The target is a bacterial SCP domain-containing protein.

Target sequence: MLDLTNAARAQGRTCGATAYAAAPALTLNTQLGQAAQGHAADMAAQNYFSHTSKDGRTAGQRIAAAGYAYRTWGENIIAGQPTAQAAVDGWLKSEGHCKNIMNPNFRELGVGYAYKSGTEFGHYWVQNLGTR

Starting antibody Fv, with each chain numbered sequentially: VH: EVQLQESGPSLVKPSQTLSLTCSVTGDLEDFSYWSWIRKFPGNKLEYMGYILFSGTYSYHPSLKSRISITRDTSKNQYYLQLNSVTTEDTATYYCASGETEVWGAGTTVTVSS VL: DIVLTQSPATLSVTPGDSVSLSCRASQSVKNHLHWYQQKSHESPRLLIKYTDKRVSGIPSRFSGSGSGTDFTLSINSVETEDFGMYFCQQLKNSSRTFGGGTKLEIK

Modelled complex:
């Protein structure tokens, strides 16, 4: 996930109608990772797919609860994609998700993935982006 | 904020295909997939199906032989096709976010000769 | 398929009354049940997610409870703006079935 996200950021691209220059490489952050993994696992365990968790928290609230003192944050989620490459490719085809990936203000990344047979989508991916 | 707007014909003849468009604008990051629902005369709601921006979809079992839900992610548009319509398909058609959190205004479709 | 039965079909009340609307599922939906309000000439509005999670912006007089097959929407001290149709929906499986609705009307 990190290498794929950084490969996308390493070259200029257009998200919808907006052109983005290449953005600096992201580094992994453990607190963003805990928030992202917690949400991916929750979506799989409880069989739902939403930015708002079942306890009512937004992504920003989950990120803060993990101890990340964000200045800004972003979240991309996707379900049903069996590989990290498919997840990143899916996000890049969507204007809003592409803008999150290409945002030059983000410096750090957290990644979450869960699989559970019998859920509606099976595979659940979470990408949390941030800067402090 | 996300806004959804349905568009398409208000009148369709029996045996034809109903084609509707859902246009989505605003902060698209809040939602990752989209639903179609219809409301029959008499206030009965039927969930028709959904599509993720990735192309993954699901249809209500009673409709799966006649329904197609597709998308054009470059236009943020989602499409409903319902084949071989009858007068029983007369309804108000809504698009909504994936877990039906935010709804479009709806478009009324009458199936009549 | 999962059938949701709402009762009563119609509930006539005076503003200020407290009411409970019932939704019964033909099989367990765990907590995967949403509640909607639909006023005349409006689209449905999500009130409650997952049995008891009130959506942001929904007045605190609305609350949900229940589990499995028996669910309740409670409105404490009904206001004039609350009259209209109320629907439950299960999201346990992909058919995402709605109930037949309860009409809340002024007495």
């Amino acid at each position: 996930m990190l290498d794929l996200t950084n490969a996308a950021r390493a070259q200029g691209r257009t998200c919808g109608a907006t052109a983005y220059a290449a953005a600096p490489a992201l580094t992994l952050n453990t607190q963003l990772g805990q928030a992202a993994q917690g949400h991916a696992a929750d979506m799989a365990a409880q069989n739902y797919f939403s930015h708002t968790s079942k306890d009512g928290r937004t992504a920003g609230q989950r990120i803060a609860a993990a101890g990340y003192a964000y200045r800004t944050w972003g979240e991309n989620i996707i379900a049903g994609q069996p590989t990290a490459q498919a997840a990143v490719d899916g996000w890049l085809k969507s204007e809003g998700h592409c803008k999150n990936i290409m945002n030059p203000n983000f410096r750090e990344l957290g990644v979450g993935y869960a699989y559970k047979s019998g859920t509606e989508f099976g595979h659940y991916w979470v990408q949390n982006l941030g800067t402090r | 904020e996300v806004q959804l707007q349905e568009s398409g014909p208000s009148l369709v003849k029996p045996s034809q295909t109903l084609s509707l468009t859902c246009s989505v604008t605003g902060d698209l990051e809040d939602f990752s997939y989209w639903s179609w629902i219809r409301k029959f005369p008499g206030n009965k709601l039927e969930y028709m199906g959904y599509i993720l921006f990735s192309g993954t979809y699901s249809y209500h079992p009673s409709l799966k032989s006649r329904i197609s839900i597709t998308r054009d992610t470059s236009k943020n548009q989602y499409y409903l096709q319902l084949n071989s319509v009858t007068t029983e398909d007369t309804a108000t058609y809504y698009c909504a976010s994936g877990e039906t959190e935010v709804w479009g205004a709806g478009t009324t479709v009458t199936v009549s000769s | 398929d999962i059938v949701l039965t709402q009762s009563p079909a119609t509930l006539s009340v005076t503003p200020g009354d407290s009411v409970s609307l019932s939704c019964r599922a033909s099989q367990s939906v765990k907590n995967h049940l949403h509640w909607y309000q639909q006023k005349s000439h409006e689209s449905p509005r999500l009130l409650i997610k997952y049995t008891d999670k009130r959506v942001s912006g929904i007045p605190s007089r609305f609350s949900g409870s229940g589990s499995g097959t028996d669910f309740t929407l409670s409105i404490n001290s009904v206001e004039t703006e609350d009259f209209g149709m109320y629907f439950c929906q299960q999201l346990k499986n992909s058919s995402r079935t709605f109930g037949g609705g309860t009409k809340l009307e002024i007495k």

All structures here, and all gains or losses in binding, come from computation rather than measurement.

Q: Heavy-chain Y50, in CDR-H2, hydrogen-bonds to target E120 and rests against both E120 and F121. Heavy-chain S54 grazes target I78 and Q81, and light-chain S94 grazes E120. What happens with heavy-chain Y50K and S54D plus light-chain S94Q?

A: Predicted affinity decreases sharply, and the starting design remains the running best. The variant has no reliable binding position, so its contacts are unknown. Losing the tyrosine ring is a plausible cause, but the edits cannot be judged separately.

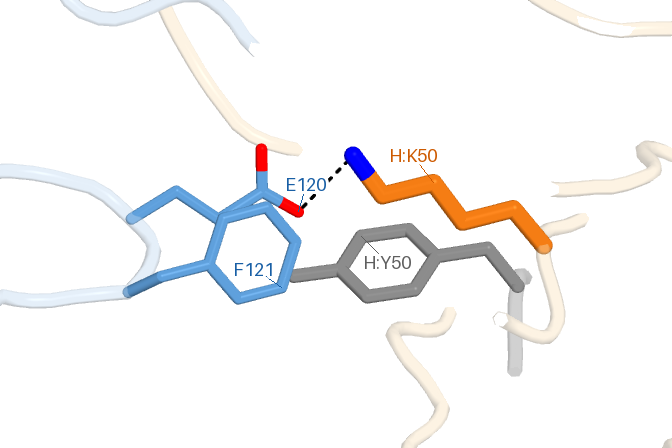
Heavy-chain Y50K near target E120 and F121, with the old side chain gray, the new one orange and target residues blue. Here and below, any dashes link polar atoms that lie close in one sampled model; some don't hold up in repeat predictions, and the text doesn't count them.

Q: Light-chain H32, in CDR-L1, hydrogen-bonds to target K54 and the backbone of Q46. Light-chain R96, in CDR-L3, forms a salt bridge with target E120. How do H32I and R96N fare together?

A: This variant ranks far lower and is set aside. Again, the antibody cannot be placed with confidence. Isoleucine's side chain cannot hydrogen-bond and asparagine has no charge, so the pair probably weakens two polar anchors at once.

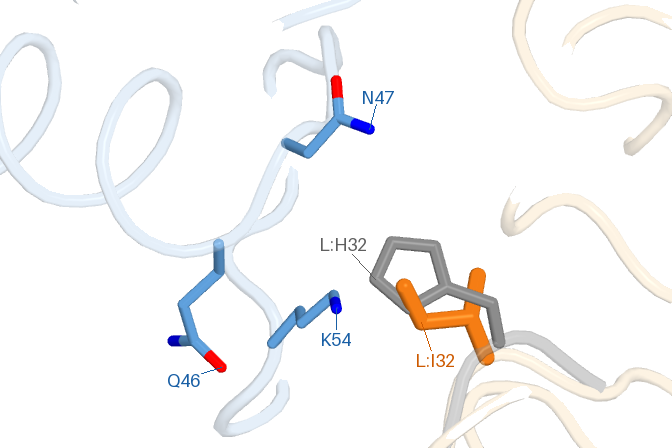
Light-chain H32I, laid onto the earlier pose, with target Q46, N47 and K54.

Q: Heavy-chain E99, in CDR-H3, hydrogen-bonds to the backbone of target F49. What does E99D do?

A: The edit is predicted to be tolerated, with no gain, and is not kept. The shorter aspartate only brushes target S50, and a hydrogen bond from heavy-chain E29 to target N100 also disappears. Neither lost bond seems essential.

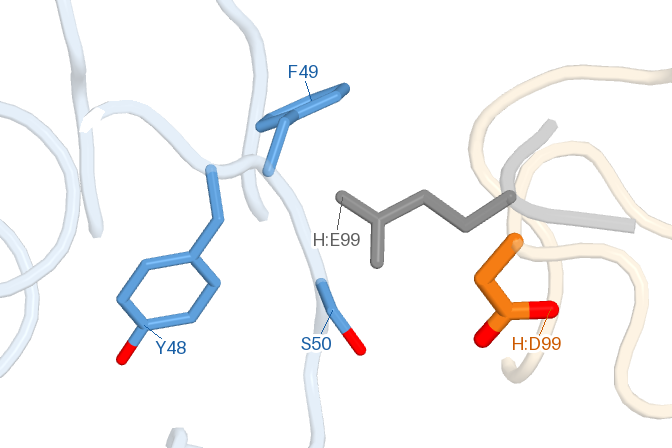
Heavy-chain E99D beside target Y48, F49 and S50.

Q: What about heavy-chain E99N, at that same backbone contact, together with light-chain K53Y in CDR-L2, where the lysine lightly touches target K54 and D55?

A: The pair is predicted to be severely damaging, so the starting design stays. No dependable pose emerges, leaving no contacts to explain the drop or assign it to either edit.

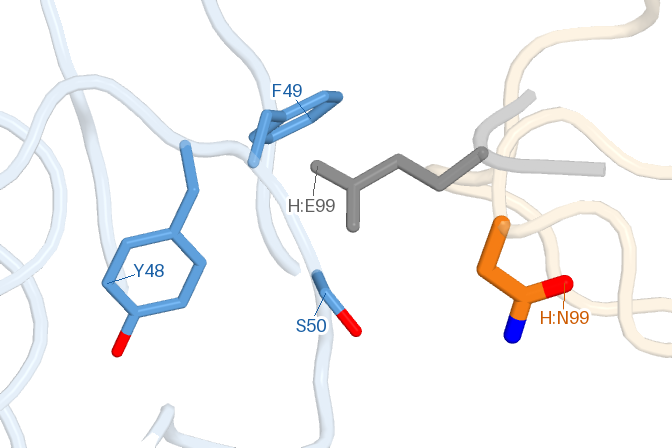
Heavy-chain E99N, laid onto the earlier pose, with target Y48, F49 and S50.

Q: Heavy-chain Y33, in CDR-H1, lies against target F49 and F121. How does Y33I compare?

A: Predicted affinity holds about level, and the edit is left out. Isoleucine reaches both phenylalanines, although heavy-chain E99 loses its backbone bond. An aromatic ring appears unnecessary at this position.

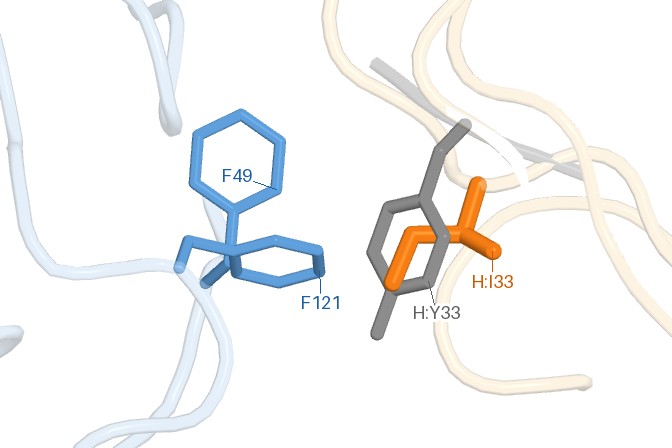
Heavy-chain Y33I with target F49 and F121.

Q: Light-chain K53 skims target K54 and D55, while light-chain K92, in CDR-L3, skims target N47. What comes of pairing K53Y with K92Q?

A: Predicted affinity increases, making this the running best. The tyrosine settles against target G56, the glutamine still only skims N47, and heavy-chain E99 loses its bond to target F49. Glycine leaves exposed backbone that a flat ring can cover, and removing lysines may ease repulsion near target K54. Either edit could account for the gain.

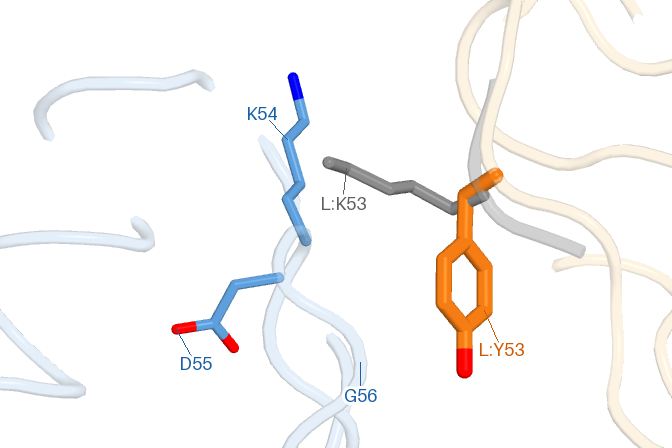
Light-chain K53Y with target K54, D55 and G56.

Q: Light-chain H32 still hydrogen-bonds to target K54 and the Q46 backbone. What is the effect of H32N alone?

A: The variant ranks higher and becomes the running best. Asparagine keeps both bonds, while light-chain K30 now lies near the like-charged target K116. These contacts do not explain the gain, though a smaller amide may fit this polar site more comfortably.

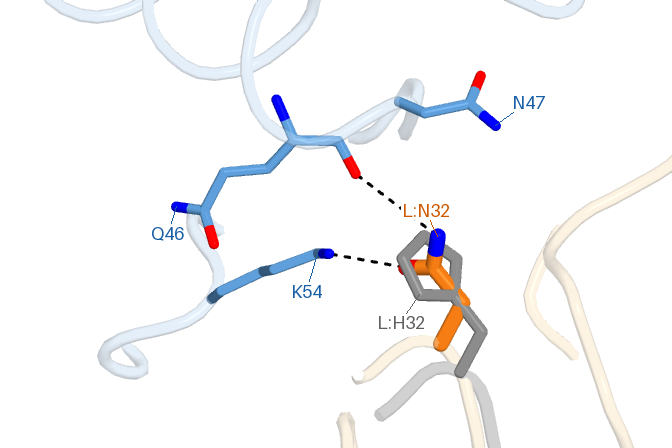
Light-chain H32N with target Q46, N47 and K54.

Q: Heavy-chain S54 makes only glancing contact with target I78 and Q81. What does S54T change?

A: This edit is predicted to be advantageous and is carried forward. Threonine nestles against I78, on a target strand, and heavy-chain E99 regains its bond to the target F49 backbone. The added methyl group probably supplies nonpolar contact that serine could not.

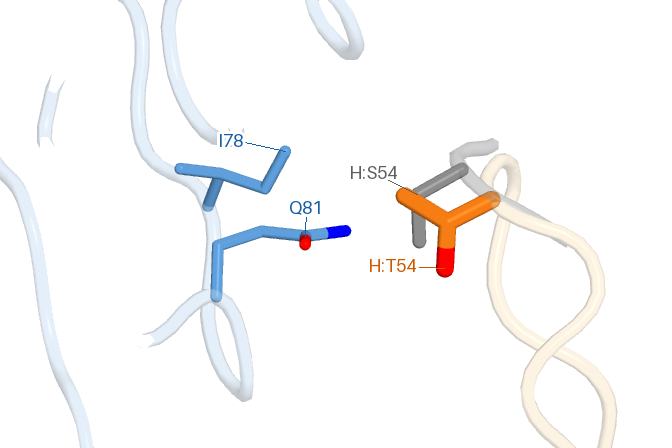
Heavy-chain S54T with target I78 and Q81.

Q: In the running best, heavy-chain Y33 leans on target F49. How does Y33I fare in this setting?

A: It ranks about the same and is not adopted. This time the isoleucine makes no lasting contact with the target, and the backbone bond from heavy-chain E99 drops out. The tyrosine seems to contribute little.

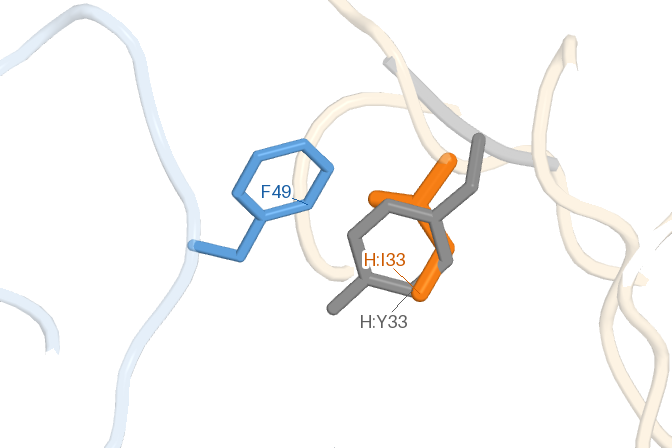
Heavy-chain Y33I near target F49.

Q: Heavy-chain F53, in CDR-H2, sits among target I78, W91, S94 and H97. What happens with F53W?

A: Predicted affinity decreases steeply, so phenylalanine stays. Tryptophan touches the same residues and adds target G90, which shows that a wider contact need not be a better one. The larger ring may fit awkwardly between the strand and helices, although the contacts alone do not reveal the problem.

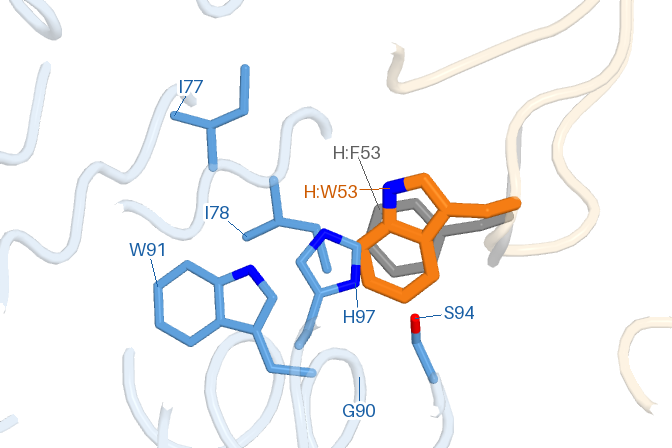
Heavy-chain F53W among target I77, I78, G90, W91, S94 and H97.

Q: Heavy-chain F31, in CDR-H1, has no consistent contact with the target, and heavy-chain E99 bonds to the target F49 backbone. How do F31D and E99N do together?

A: The pair ranks higher and joins the running best. The new contacts are faint: the aspartate brushes target H51 and H97, and the asparagine brushes S50. Replacing an idle hydrophobic ring with a polar group near histidines might help, but neither edit is isolated. Heavy-chain E99N now coexists with light-chain K53Y, so their earlier poor showing apparently depended on the surrounding sequence.

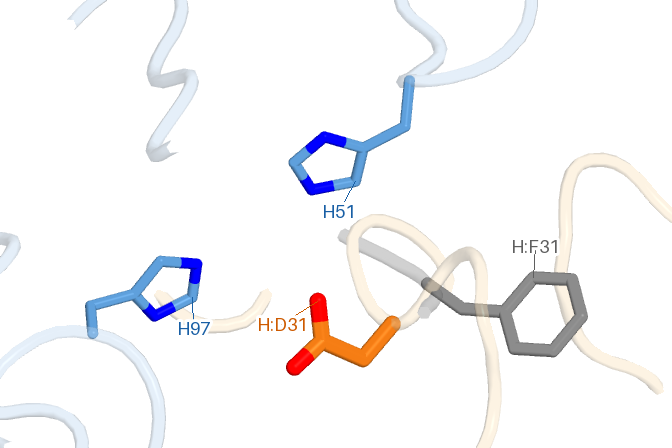
Heavy-chain F31D near target H51 and H97.

Q: Heavy-chain W34, in CDR-H1, makes no sustained contact with the target. What does W34I do?

A: It is predicted to be highly damaging and is dropped. Isoleucine also stays clear of the target, but neighboring heavy-chain Y33 loses its contact with target F49. The tryptophan likely supports the loop from within, so removing its bulk could disturb residues that do face the target.

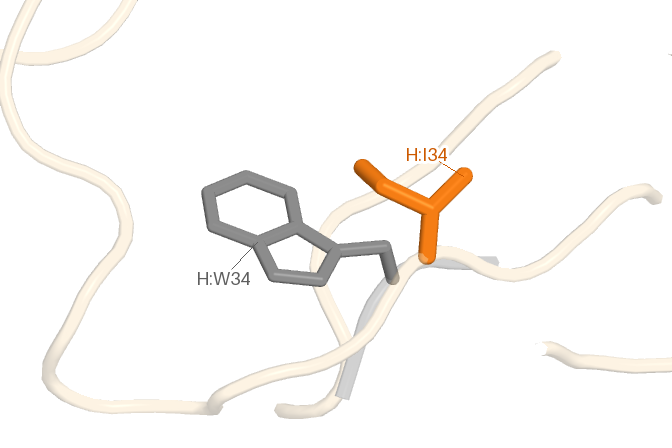
Heavy-chain W34I, with no target residue close enough to draw.

Q: Heavy-chain Y50 hydrogen-bonds to target E120 and lies against E120 and F121. Light-chain N31, in CDR-L1, rests on target K54 and hydrogen-bonds to it. What follows from heavy-chain Y50H with light-chain N31D?

A: The variant ranks much lower, leaving the running best unchanged. Histidine keeps the bond to E120 but loses the close packing, while aspartate forms a salt bridge with K54. The lost ring contact may outweigh the new charge pair, since exposed salt bridges often add little. The aspartate could also be at fault.

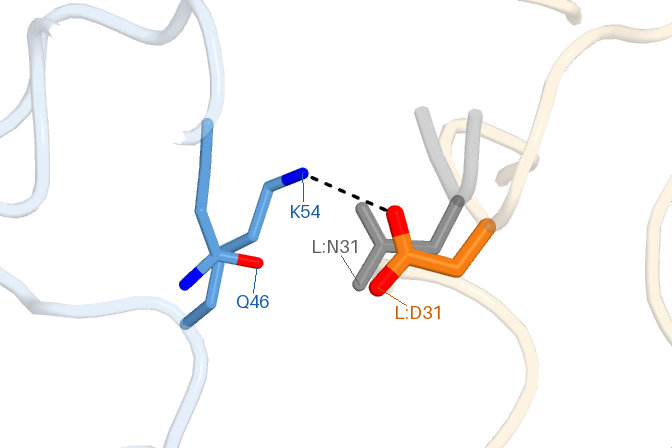
Light-chain N31D with target Q46 and K54.

Q: Heavy-chain L28, in CDR-H1, does not steadily touch the target. What happens with L28G?

A: The edit is predicted to be tolerated but brings no benefit, so leucine stays. Glycine makes no lasting contact either. Unlike heavy-chain W34, this side chain seems dispensable for shaping the binding surface.

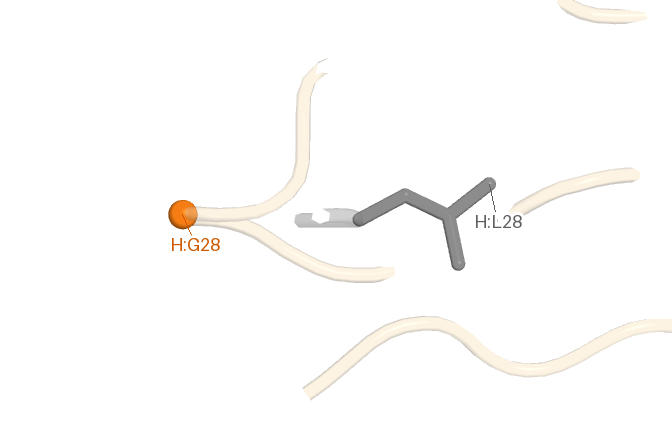
Heavy-chain L28G, with the old binder laid onto the new pose and no target residue close enough to draw.

Q: Heavy-chain S32, in CDR-H1, touches target F49, and heavy-chain Y33 touches F49 and F121. Light-chain S95, in CDR-L3, has no regular target contact. How do heavy-chain S32L and Y33I fare with light-chain S95P?

A: Predicted affinity increases, and all three edits enter the running best. Leucine spreads across target F49, S50, H51 and I77, while neither isoleucine nor proline holds a contact. Leucine's reach over this partly hydrophobic patch is the most visible explanation, and Y33I alone was neutral before. Still, the isoleucine could make room for it, or the proline could stiffen its own loop.

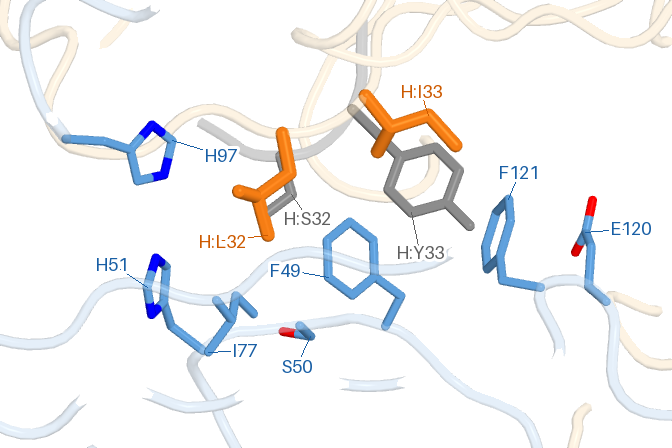
Heavy-chain S32L and Y33I with target F49, S50, H51, I77, H97, E120 and F121.

Q: Heavy-chain D30, in CDR-H1, grazes target H51, and heavy-chain F53 is nestled against target I78, W91, S94 and H97. What is the result of D30G with F53G?

A: Predicted affinity decreases greatly, and neither edit is kept. Heavy-chain G30 still grazes H51, but G53 retains only a faint touch on S94. Heavy-chain I33 picks up contact with target F49. Emptying the phenylalanine's pocket is the likeliest cause, though two glycines could also loosen the loops.

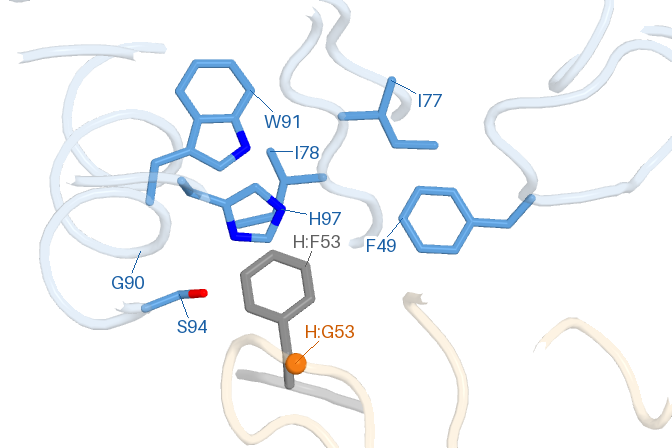
Heavy-chain F53G with target F49, I77, I78, G90, W91, S94 and H97.

Q: With heavy-chain F53 in that same pocket of target I78, W91, S94 and H97, what does F53E do?

A: It ranks far lower and is set aside. Glutamate hydrogen-bonds to S94 and lies against S94 and H97, but loses I78 and W91. Heavy-chain D30 gains a bond to the target H51 backbone. These polar gains probably cannot repay the lost hydrophobic contact and the cost of partly burying a charge.

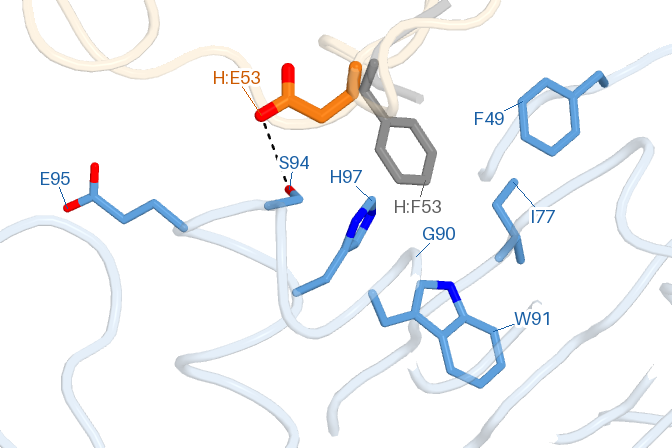
Heavy-chain F53E with target F49, I77, G90, W91, S94, E95 and H97.

The best design overall carries heavy-chain F31D, S32L, Y33I, S54T and E99N, with light-chain H32N, K53Y, K92Q and S95P. It ranks far higher than the start, and its interface is predicted with confidence.

Final sequence: VH: EVQLQESGPSLVKPSQTLSLTCSVTGDLEDDLIWSWIRKFPGNKLEYMGYILFTGTYSYHPSLKSRISITRDTSKNQYYLQLNSVTTEDTATYYCASGNTEVWGAGTTVTVSS VL: DIVLTQSPATLSVTPGDSVSLSCRASQSVKNNLHWYQQKSHESPRLLIKYTDYRVSGIPSRFSGSGSGTDFTLSINSVETEDFGMYFCQQLQNSPRTFGGGTKLEIK

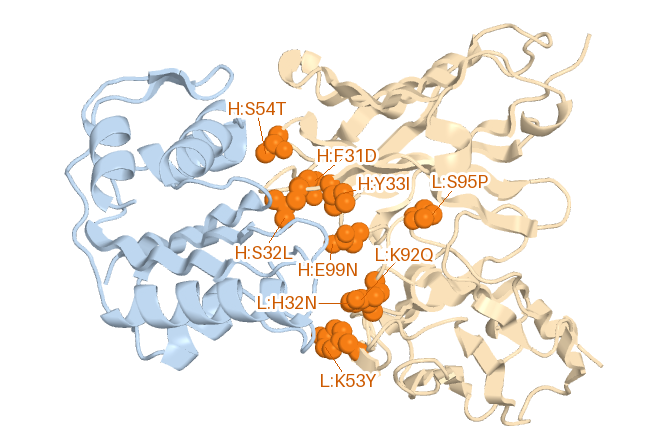
The final complex, with the target pale blue, the binder pale orange and side chains that differ from the start as orange spheres.

The predictions favor well-fitted nonpolar contacts from the heavy chain. The pocket around target I78, W91, S94 and H97 prefers phenylalanine at heavy-chain 53, with threonine at 54 against I78. Heavy-chain L32 covers target F49, S50, H51 and I77, while heavy-chain Y50 and L52 meet target F121. Target E120 takes a hydrogen bond from that tyrosine and a salt bridge from light-chain R96.

Around target Q46, N47 and K54, the predictions favor neutral hydrogen-bonding side chains. In the final model, light-chain N31, N32 and Q92 serve this patch, and heavy-chain N99 bonds to the target F49 backbone. Light-chain tyrosines cover the adjoining loop, with Y50 on target Y48 and K54, and Y53 on D55 and G56.

The predictions argue against enlarging, charging or removing the side chain at heavy-chain 53, and against replacing heavy-chain W34 with isoleucine, even though it makes no steady target contact. Variants that replace heavy-chain Y50 or light-chain R96 also rank far lower, although always alongside other edits, so both residues are safest left in place.